Target, a DNA-binding ferritin-like protein that protects against oxidative damage: MSSVIKQLQEIQADSHILYVTFHNYHWNVKGMQFFPVHEMTEKLYDAMSEVFDDTAERILQLGGTPLVTLSEIMAKTTLKEESKNSFDAVAVIGNVVKALEKMLAQWSTLSKLAEEVRDTTTMNMADDKVAEIEKQLWMYKATLA

Starting design, a 63-residue minibinder with three helices: SNMTPEEFKNFFYGAYADNFKKLLEQGLSEDEAIEVLAADGGFDTPRLKQYLRDRVKAIYNAQ

Backbone model:
Amino acid sequence: MSSVIKQLQEIQADSHILYVTFHNYHWNVKGMQFFPVHEMTEKLYDAMSEVFDDTAERILQLGGTPLVTLSEIMAKTTLKEESKNSFDAVAVIGNVVKALEKMLAQWSTLSKLAEEVRDTTTMNMADDKVAEIEKQLWMYKATLA
Amino acid sequence: SNMTPEEFKNFFYGAYADNFKKLLEQGLSEDEAIEVLAADGGFDTPRLKQYLRDRVKAIYNAQ
């Protein structure tokens, strides 16, 4: 159970970092593809906001303590902040694919940890996210293939 | 998103197809127009440039 909570905290932290990073892409993508990338990244950061809330609430349901300060988030995140403030469209899509591949691995690990402790609810939550991210990766990878 | 990969590609590359048409109307060759679009989007390898060309021309030719 503590491994499930620690994995949920890692996902919670990384979702907040990606919320900020995807806003950076949303504002600072340059060129003729501004509008489609602007719309794409908005949907992505909205999804990260939902992940942030859902993981925190699941931690509470399991009797754990969610991350509630920026200092705690920074201590637990596995991601680096994005300090560049100008991106072309290919760079944004490539970076989004890399971020989603990381999140896919994190949710897959959560599903396995939850299964080991018979936490079927967390396992189902993680499996739903795996399916969602696999569909997104299929779509985004096809854009540059 | 509920889009298929083909629907998303058409959404994403549509603006490039519009600009390709405008660049040709300004007198650029197809090769020159693709180089402008590639520089704009960061399509900076021969493979990426060829992919951009194929997608843009597919949309342009369907008009």

The site on the target combined a loop and helix running from Gly31 to Met40, a patch around Ala89, Val90 and Ile93, and the end of the chain from Trp138 to Ala145. It offered mostly nonpolar side chains, along with backbone groups available for hydrogen bonds. The binder's first helix spanned the site, its second met the Met32 loop and the Val90 patch, and its third lay by the target's C-terminus.

Nothing was measured at the bench: all structures and outcomes here are a model's predictions. Each mutant was made from the best design so far, the incumbent, and compared with it.

## N19R and D40M

The N19R and D40M mutant underperformed the starting design by a wide margin in silico. Binder Asn19 had touched target Met32, while binder Asp40 had rested against target Gly31 and Met32 and hydrogen-bonded to the Met32 backbone. A methionine side chain is a poor partner for such a bond, but the mutant could not be placed reliably, and either substitution could have been responsible. Neither was kept.

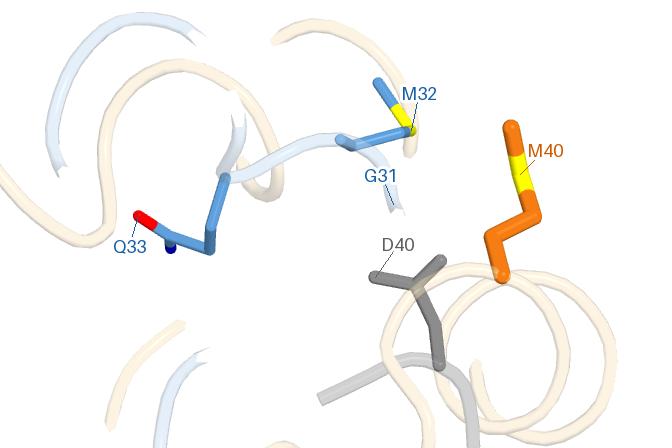
D40M beside target Gly31, Met32 and Gln33, with the old side chain in gray, the new one in orange and the target's residues in blue. Only one of the repeated predictions is pictured each time, with dashes for its possible hydrogen bonds; the description keeps to bonds found in a majority of the models.

## Y13M and G42S

Together, Y13M and G42S were predicted to diminish binding sharply and were dropped. Binder Tyr13 had hydrogen-bonded to the backbone of target Thr143, whereas Gly42, in a binder loop, only grazed target Asp88 and Val90. No dependable complex emerged. Losing the tyrosine hydroxyl may have mattered, as may restricting a turn that used glycine's flexibility.

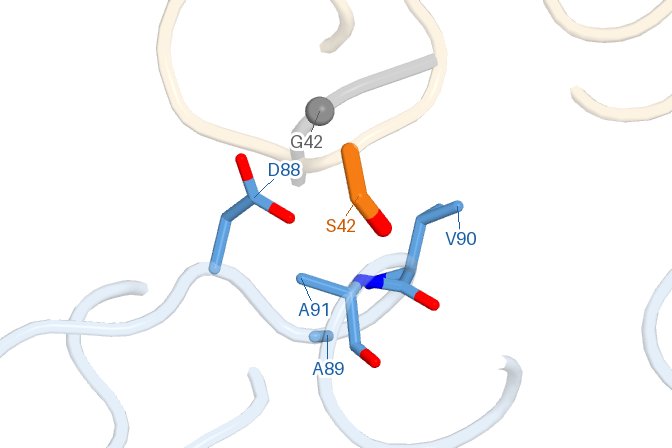
G42S laid onto the earlier design's pose, near target Asp88, Ala89, Val90 and Ala91.

## F8W

F8W made the binder more likely to bind, by the model, and this mutant became the incumbent. In the first helix, Phe8 had sat among target Met40, Met139, Tyr140 and Thr143. Tryptophan kept the methionine and tyrosine contacts, reached target Pro36 and hydrogen-bonded to Thr143; binder Phe43 also picked up target Leu144. The larger ring probably filled this pocket better while supplying an NH donor that phenylalanine lacks.

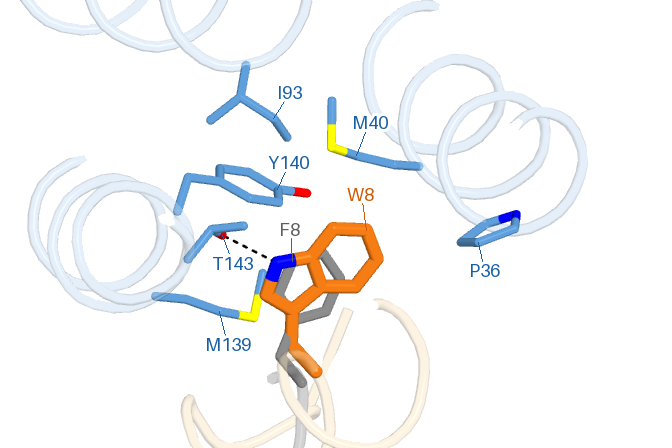
F8W among target Pro36, Met40, Ile93, Met139, Tyr140 and Thr143.

## G41R

With G41R, predicted binding fell far below the incumbent's. The backbone of Gly41, at the end of the binder's second helix, had hydrogen-bonded to that of target Val90. Such a close approach probably left no room for arginine, although the mutant's placement was too uncertain to confirm a clash. Glycine stayed.

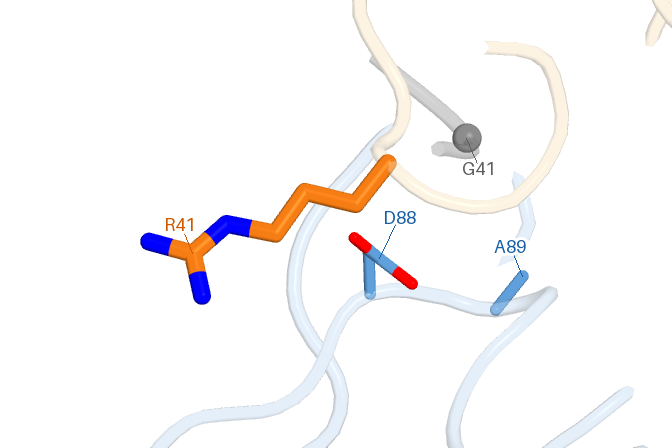
G41R superimposed on the earlier design's pose, next to target Asp88 and Ala89.

## D40E

The D40E mutant heavily underperformed in silico and was discarded. Binder Asp40 had fitted against target Gly31 and Met32 and bonded to the latter's backbone; with glutamate, the model found no convincing arrangement. Because the charge was unchanged and only a methylene was added, this loop appeared to need a polar group at a precise distance.

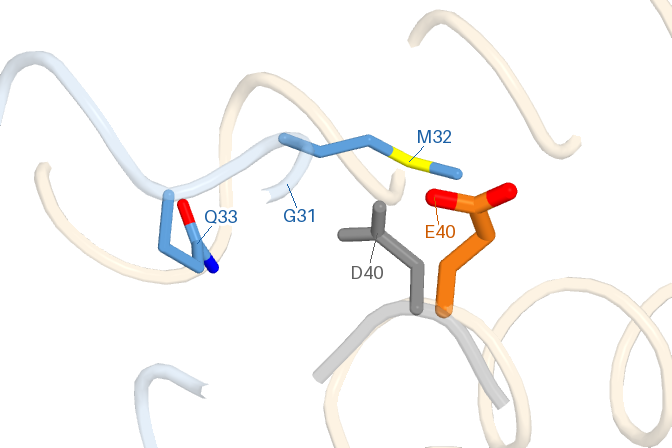
D40E at the target loop of Gly31, Met32 and Gln33.

## W8A

By the model, W8A left the binder much less likely to bind. Alanine removed the ring that had lain against target Met40, Met139 and Tyr140, along with its hydrogen bond to Thr143, and no reliable binding mode remained. An emptied pocket was the likely cause, and the incumbent retained Trp8.

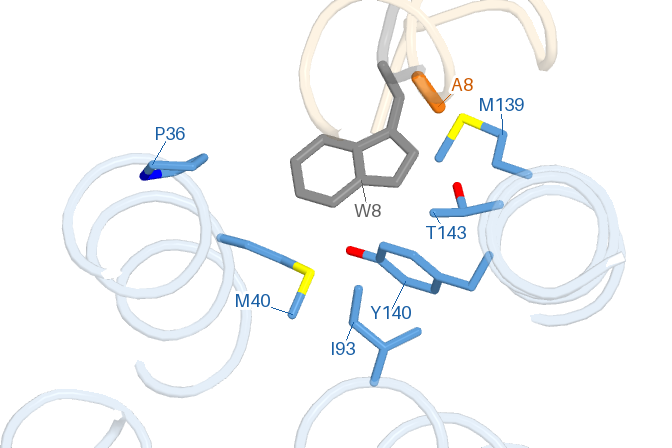
W8A with target Pro36, Met40, Ile93, Met139, Tyr140 and Thr143 around it.

## K9I and A15Y

Combining K9I with A15Y was predicted to boost binding, and both first-helix substitutions were carried forward. Binder Ile9 touched target Ala142 as lysine had. Binder Ala15 had scarcely reached target Met32 and Gln33, whereas tyrosine lay against target Phe35 and Pro36. Elsewhere, binder Arg47 gained a hydrogen bond to the backbone of target Ala145, and binder Phe43 lost target Leu144. Aromatic rings pair well with phenylalanine and proline, which might explain the gain, but neither substitution was tested alone.

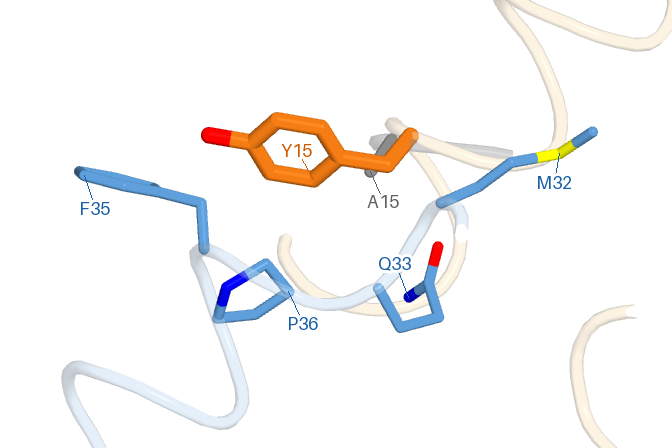
A15Y near target Met32, Gln33, Phe35 and Pro36.

## D40P

A steep loss of predicted binding followed D40P, so the incumbent stood. Proline could not reproduce the side-chain hydrogen bond from binder Asp40 to the backbone of target Met32, and it may also have distorted the second helix. The model gave no trustworthy complex in which to check either idea.

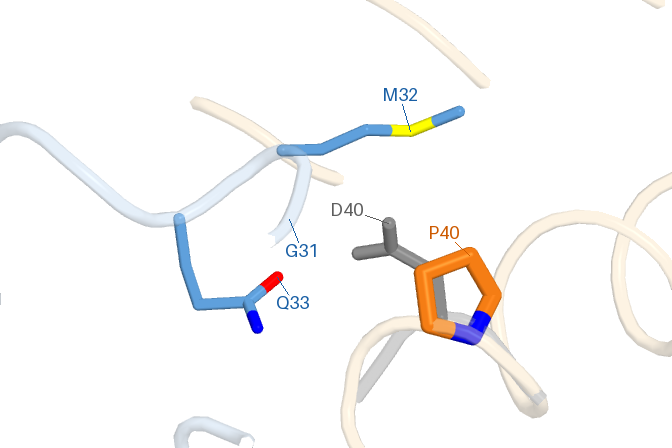
D40P alongside target Gly31, Met32 and Gln33.

## Y15E and D40S

The mutant carrying Y15E and D40S was far less likely to bind, by the model, and was set aside. It gave up both the ring that had covered target Phe35 and Pro36 and the aspartate at target Gly31 and Met32, and its position on the target was unresolved. Serine may have been too short to stand in for aspartate, consistent with the earlier substitutions there, but the share due to Y15E was unknown.

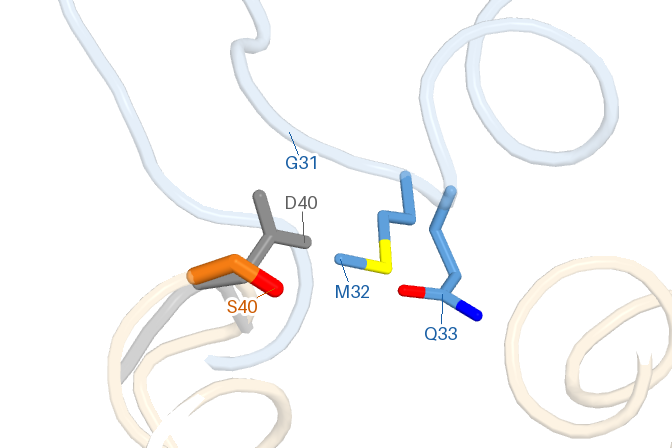
D40S facing target Gly31, Met32 and Gln33.

## P5A

P5A left predicted binding essentially unchanged and was not adopted. Near the start of the first helix, alanine met target Trp138 and Met139 just as proline had, and binder Ser1 gained a contact with target Lys43. The proline ring itself seemed dispensable.

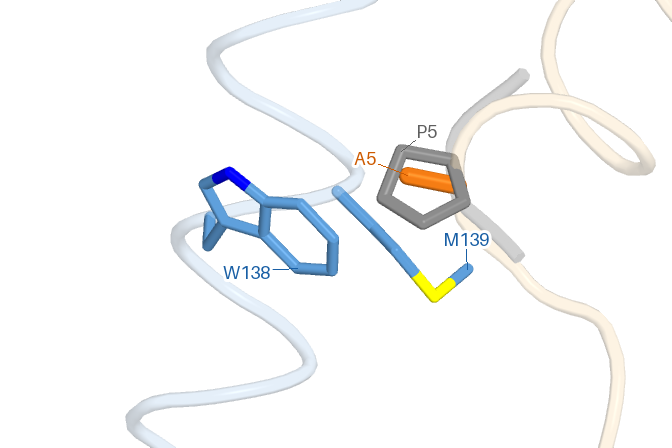
P5A next to target Trp138 and Met139.

## F12V and Y51H

Pairing F12V with Y51H greatly diminished predicted binding, and both were rejected. Binder Phe12 had bridged target Gln33, Pro36, Ala89, Ile93 and Thr143, with a hydrogen bond from its backbone to Gln33; valine only brushed Gln33 and Pro36. In the binder's third helix, His51 kept tyrosine's contacts with target Leu144 and Ala145, and bonded to the target backbone at Thr143 and Ala145 instead of Ala142. The contacts pointed to the missing central ring as the likelier cause, though the pair did not isolate it.

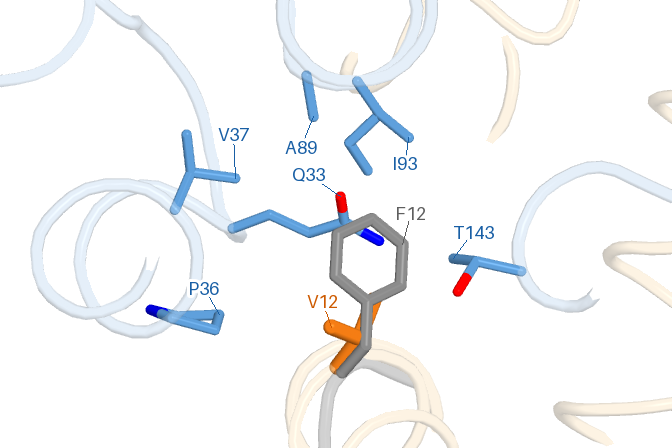
F12V amid target Gln33, Pro36, Val37, Ala89, Ile93 and Thr143.

## F11W

In silico, F11W performed on a par with the incumbent. Binder Phe11 had leaned on target Phe35 and Pro36, while tryptophan leaned on Pro36 and Glu39. The larger ring apparently traded one neighbour for another without net benefit, and phenylalanine remained.

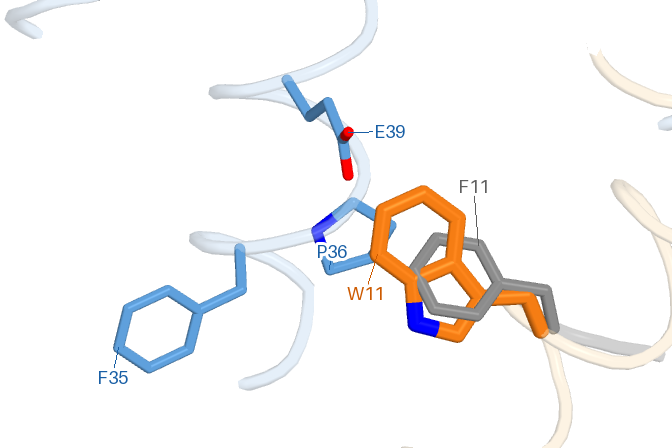
F11W by target Phe35, Pro36 and Glu39.

## P5L and F43V

The P5L and F43V mutant underperformed in silico and went no further. Binder Leu5 added target Ala142 to proline's contacts with Trp138 and Met139, but in the binder loop Val43 hardly reached target Val90, on which phenylalanine had rested.

Binder Trp8 and Ile9 also lost target Tyr140 and Ala142, respectively, and binder Arg47 lost its bond to the backbone of target Leu144. In exchange, the backbone of binder Tyr16 bonded to target Gln33, and binder Leu48 met target Val90. The smaller loop residue may have loosened the fit, but either substitution could have driven these shifts.

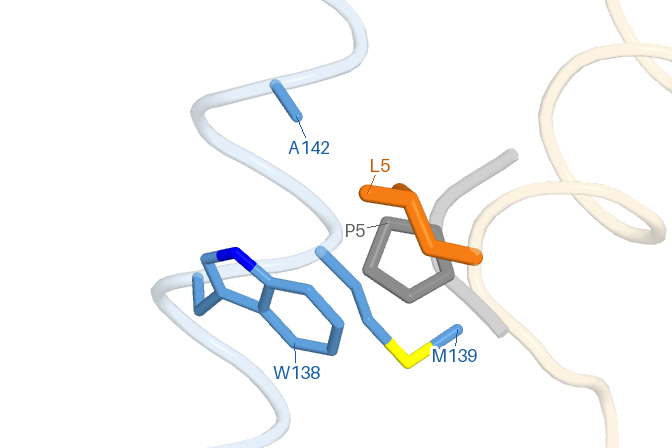
P5L beside target Trp138, Met139 and Ala142.

## Y15R and L48I

With Y15R and L48I, the binder was about as likely to bind as before, by the model, so neither was kept. Binder Arg15 gave up tyrosine's contact with target Phe35, retained Pro36 and hydrogen-bonded to the Met32 backbone. In the third helix, Ile48 settled against target Val90 and Leu144, which leucine had only skimmed. Gains and losses may have cancelled.

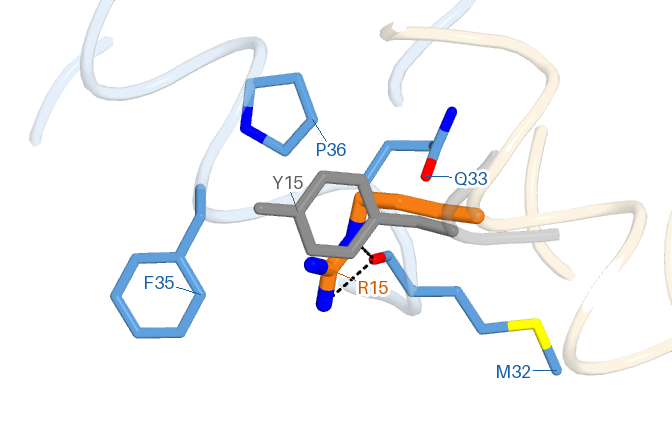
Y15R with target Met32, Gln33, Phe35 and Pro36.

## A39K and Y51V

A39K plus Y51V outperformed the incumbent in silico and replaced it. Position 39, in the binder's second helix, had no consistent target contact as either alanine or lysine. Binder Val51 still touched target Leu144 and Ala145 but lacked tyrosine's hydrogen bond to the Ala142 backbone. Binder Arg55 now bonded there instead, while binder Arg47 lost its bond to Ala145. The smaller valine may have made room for Arg55, although an indirect effect of Lys39 could not be excluded.

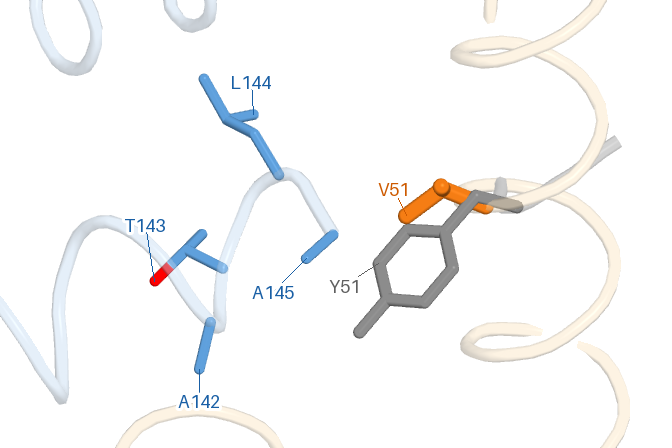
Y51V at target Ala142, Thr143, Leu144 and Ala145.

## W8V

W8V was predicted to diminish binding, and tryptophan stayed. Binder Trp8 had contacted target Met40, Met139 and Tyr140 and hydrogen-bonded to Thr143, whereas valine reached only Met139. Taken with the phenylalanine and alanine results, this suggested that being nonpolar was not enough: the pocket favored bulk, and perhaps a hydrogen-bond donor.

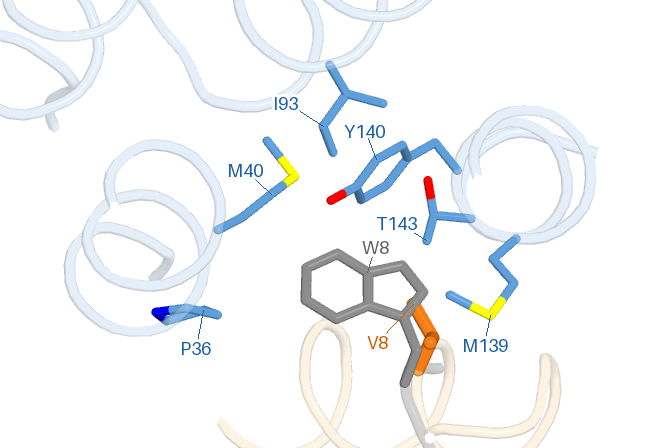
W8V surrounded by target Pro36, Met40, Ile93, Met139, Tyr140 and Thr143.

## P5F and Y16F

Predicted binding rose with P5F and Y16F, and both passed into the incumbent. Binder Phe5 covered target Ala142 as well as Trp138 and Met139, while binder Phe16 kept tyrosine's contacts with target Met32 and Gln33. Binder Ile9, Phe11 and Phe43 gained target Thr143, Glu39 and Leu144, respectively, and binder Tyr13 lost its packing against Thr143. An aromatic ring could suit the surface at Trp138, but leucine had reached the same residues in a mutant that underperformed, so the contacts did not settle which substitution helped.

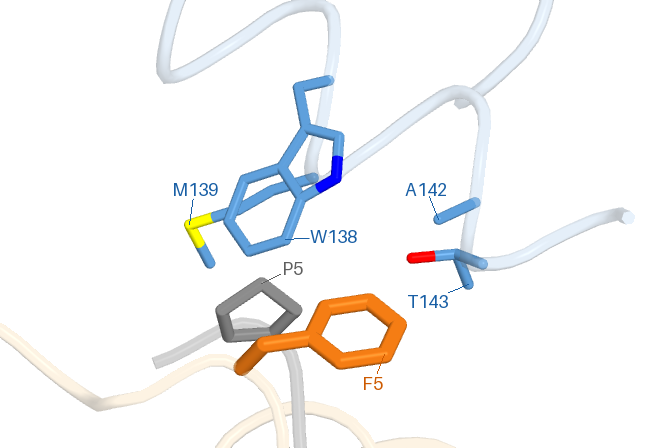
P5F near target Trp138, Met139, Ala142 and Thr143.

## F16L

The F16L mutant outperformed the incumbent in silico and was adopted. Binder Leu16 lay against target Met32 and Gln33, as phenylalanine had, and binder Phe43 lost its contact with target Leu144. These contacts did not explain the improvement. Leucine may simply have fitted around the methionine better than a flat ring.

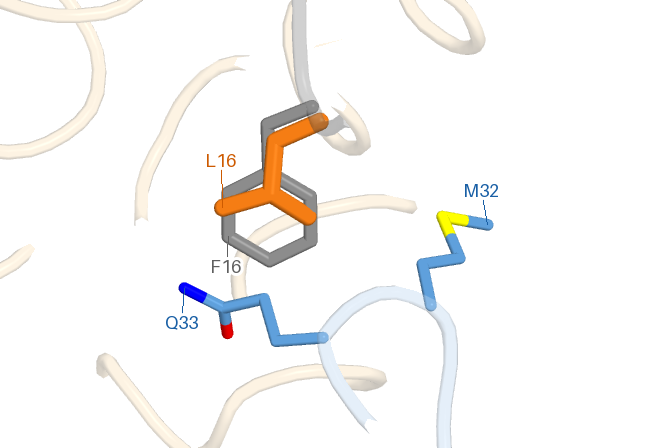
F16L against target Met32 and Gln33.

## The resulting design

The best design overall was: SNMTFEEWINFFYGYLADNFKKLLEQGLSEDEAIEVLAKDGGFDTPRLKQVLRDRVKAIYNAQ

It carried P5F, F8W, K9I, A15Y, Y16L, A39K and Y51V. It far outperformed the starting design in silico, and its interface was modelled with confidence.

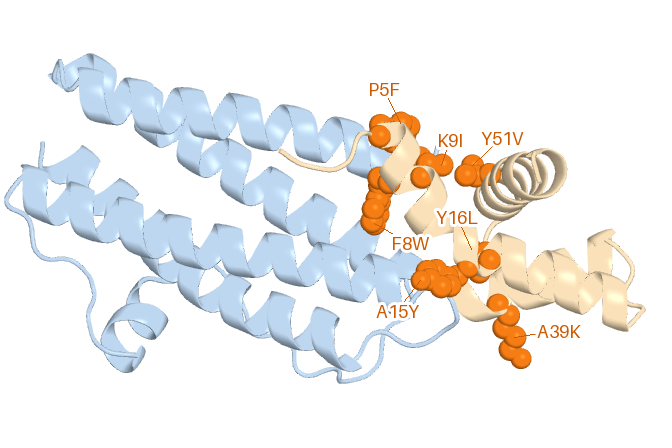
The whole final complex, with the target in pale blue, the binder in pale orange and the side chains that differ from the start as orange spheres.

## What this target wants from a binder

The predictions favored a first helix anchored by large aromatic side chains. The clearest case was binder Trp8, lying by target Met40 and hydrogen-bonding to Thr143, where phenylalanine, valine and alanine all did worse. Binder Phe12 spanned the centre of the site, although it was only replaced as part of a pair. At binder position 16, beside target Met32, leucine was preferred to phenylalanine.

In the second helix, the model favored small residues that met the target's backbone: Asp40 at target Met32, and Gly41 at target Ala89 and Val90. Every mutant that changed either did far worse, even the conservative D40E.

The edges appeared more tolerant. Binder Phe5, Ile9, Tyr15 and Val51 supplied nonpolar contacts, but each arrived with a second substitution, so its separate value remained unknown. Position 11 accepted either phenylalanine or tryptophan, and binder Tyr13, Arg47 and Arg55 offered hydrogen bonds to the backbone at the target's C-terminus. The predictions argued against shrinking binder Trp8, replacing Asp40 or adding bulk at Gly41, and, less conclusively, against shrinking Phe12 or Phe43 or altering Tyr13 and Gly42.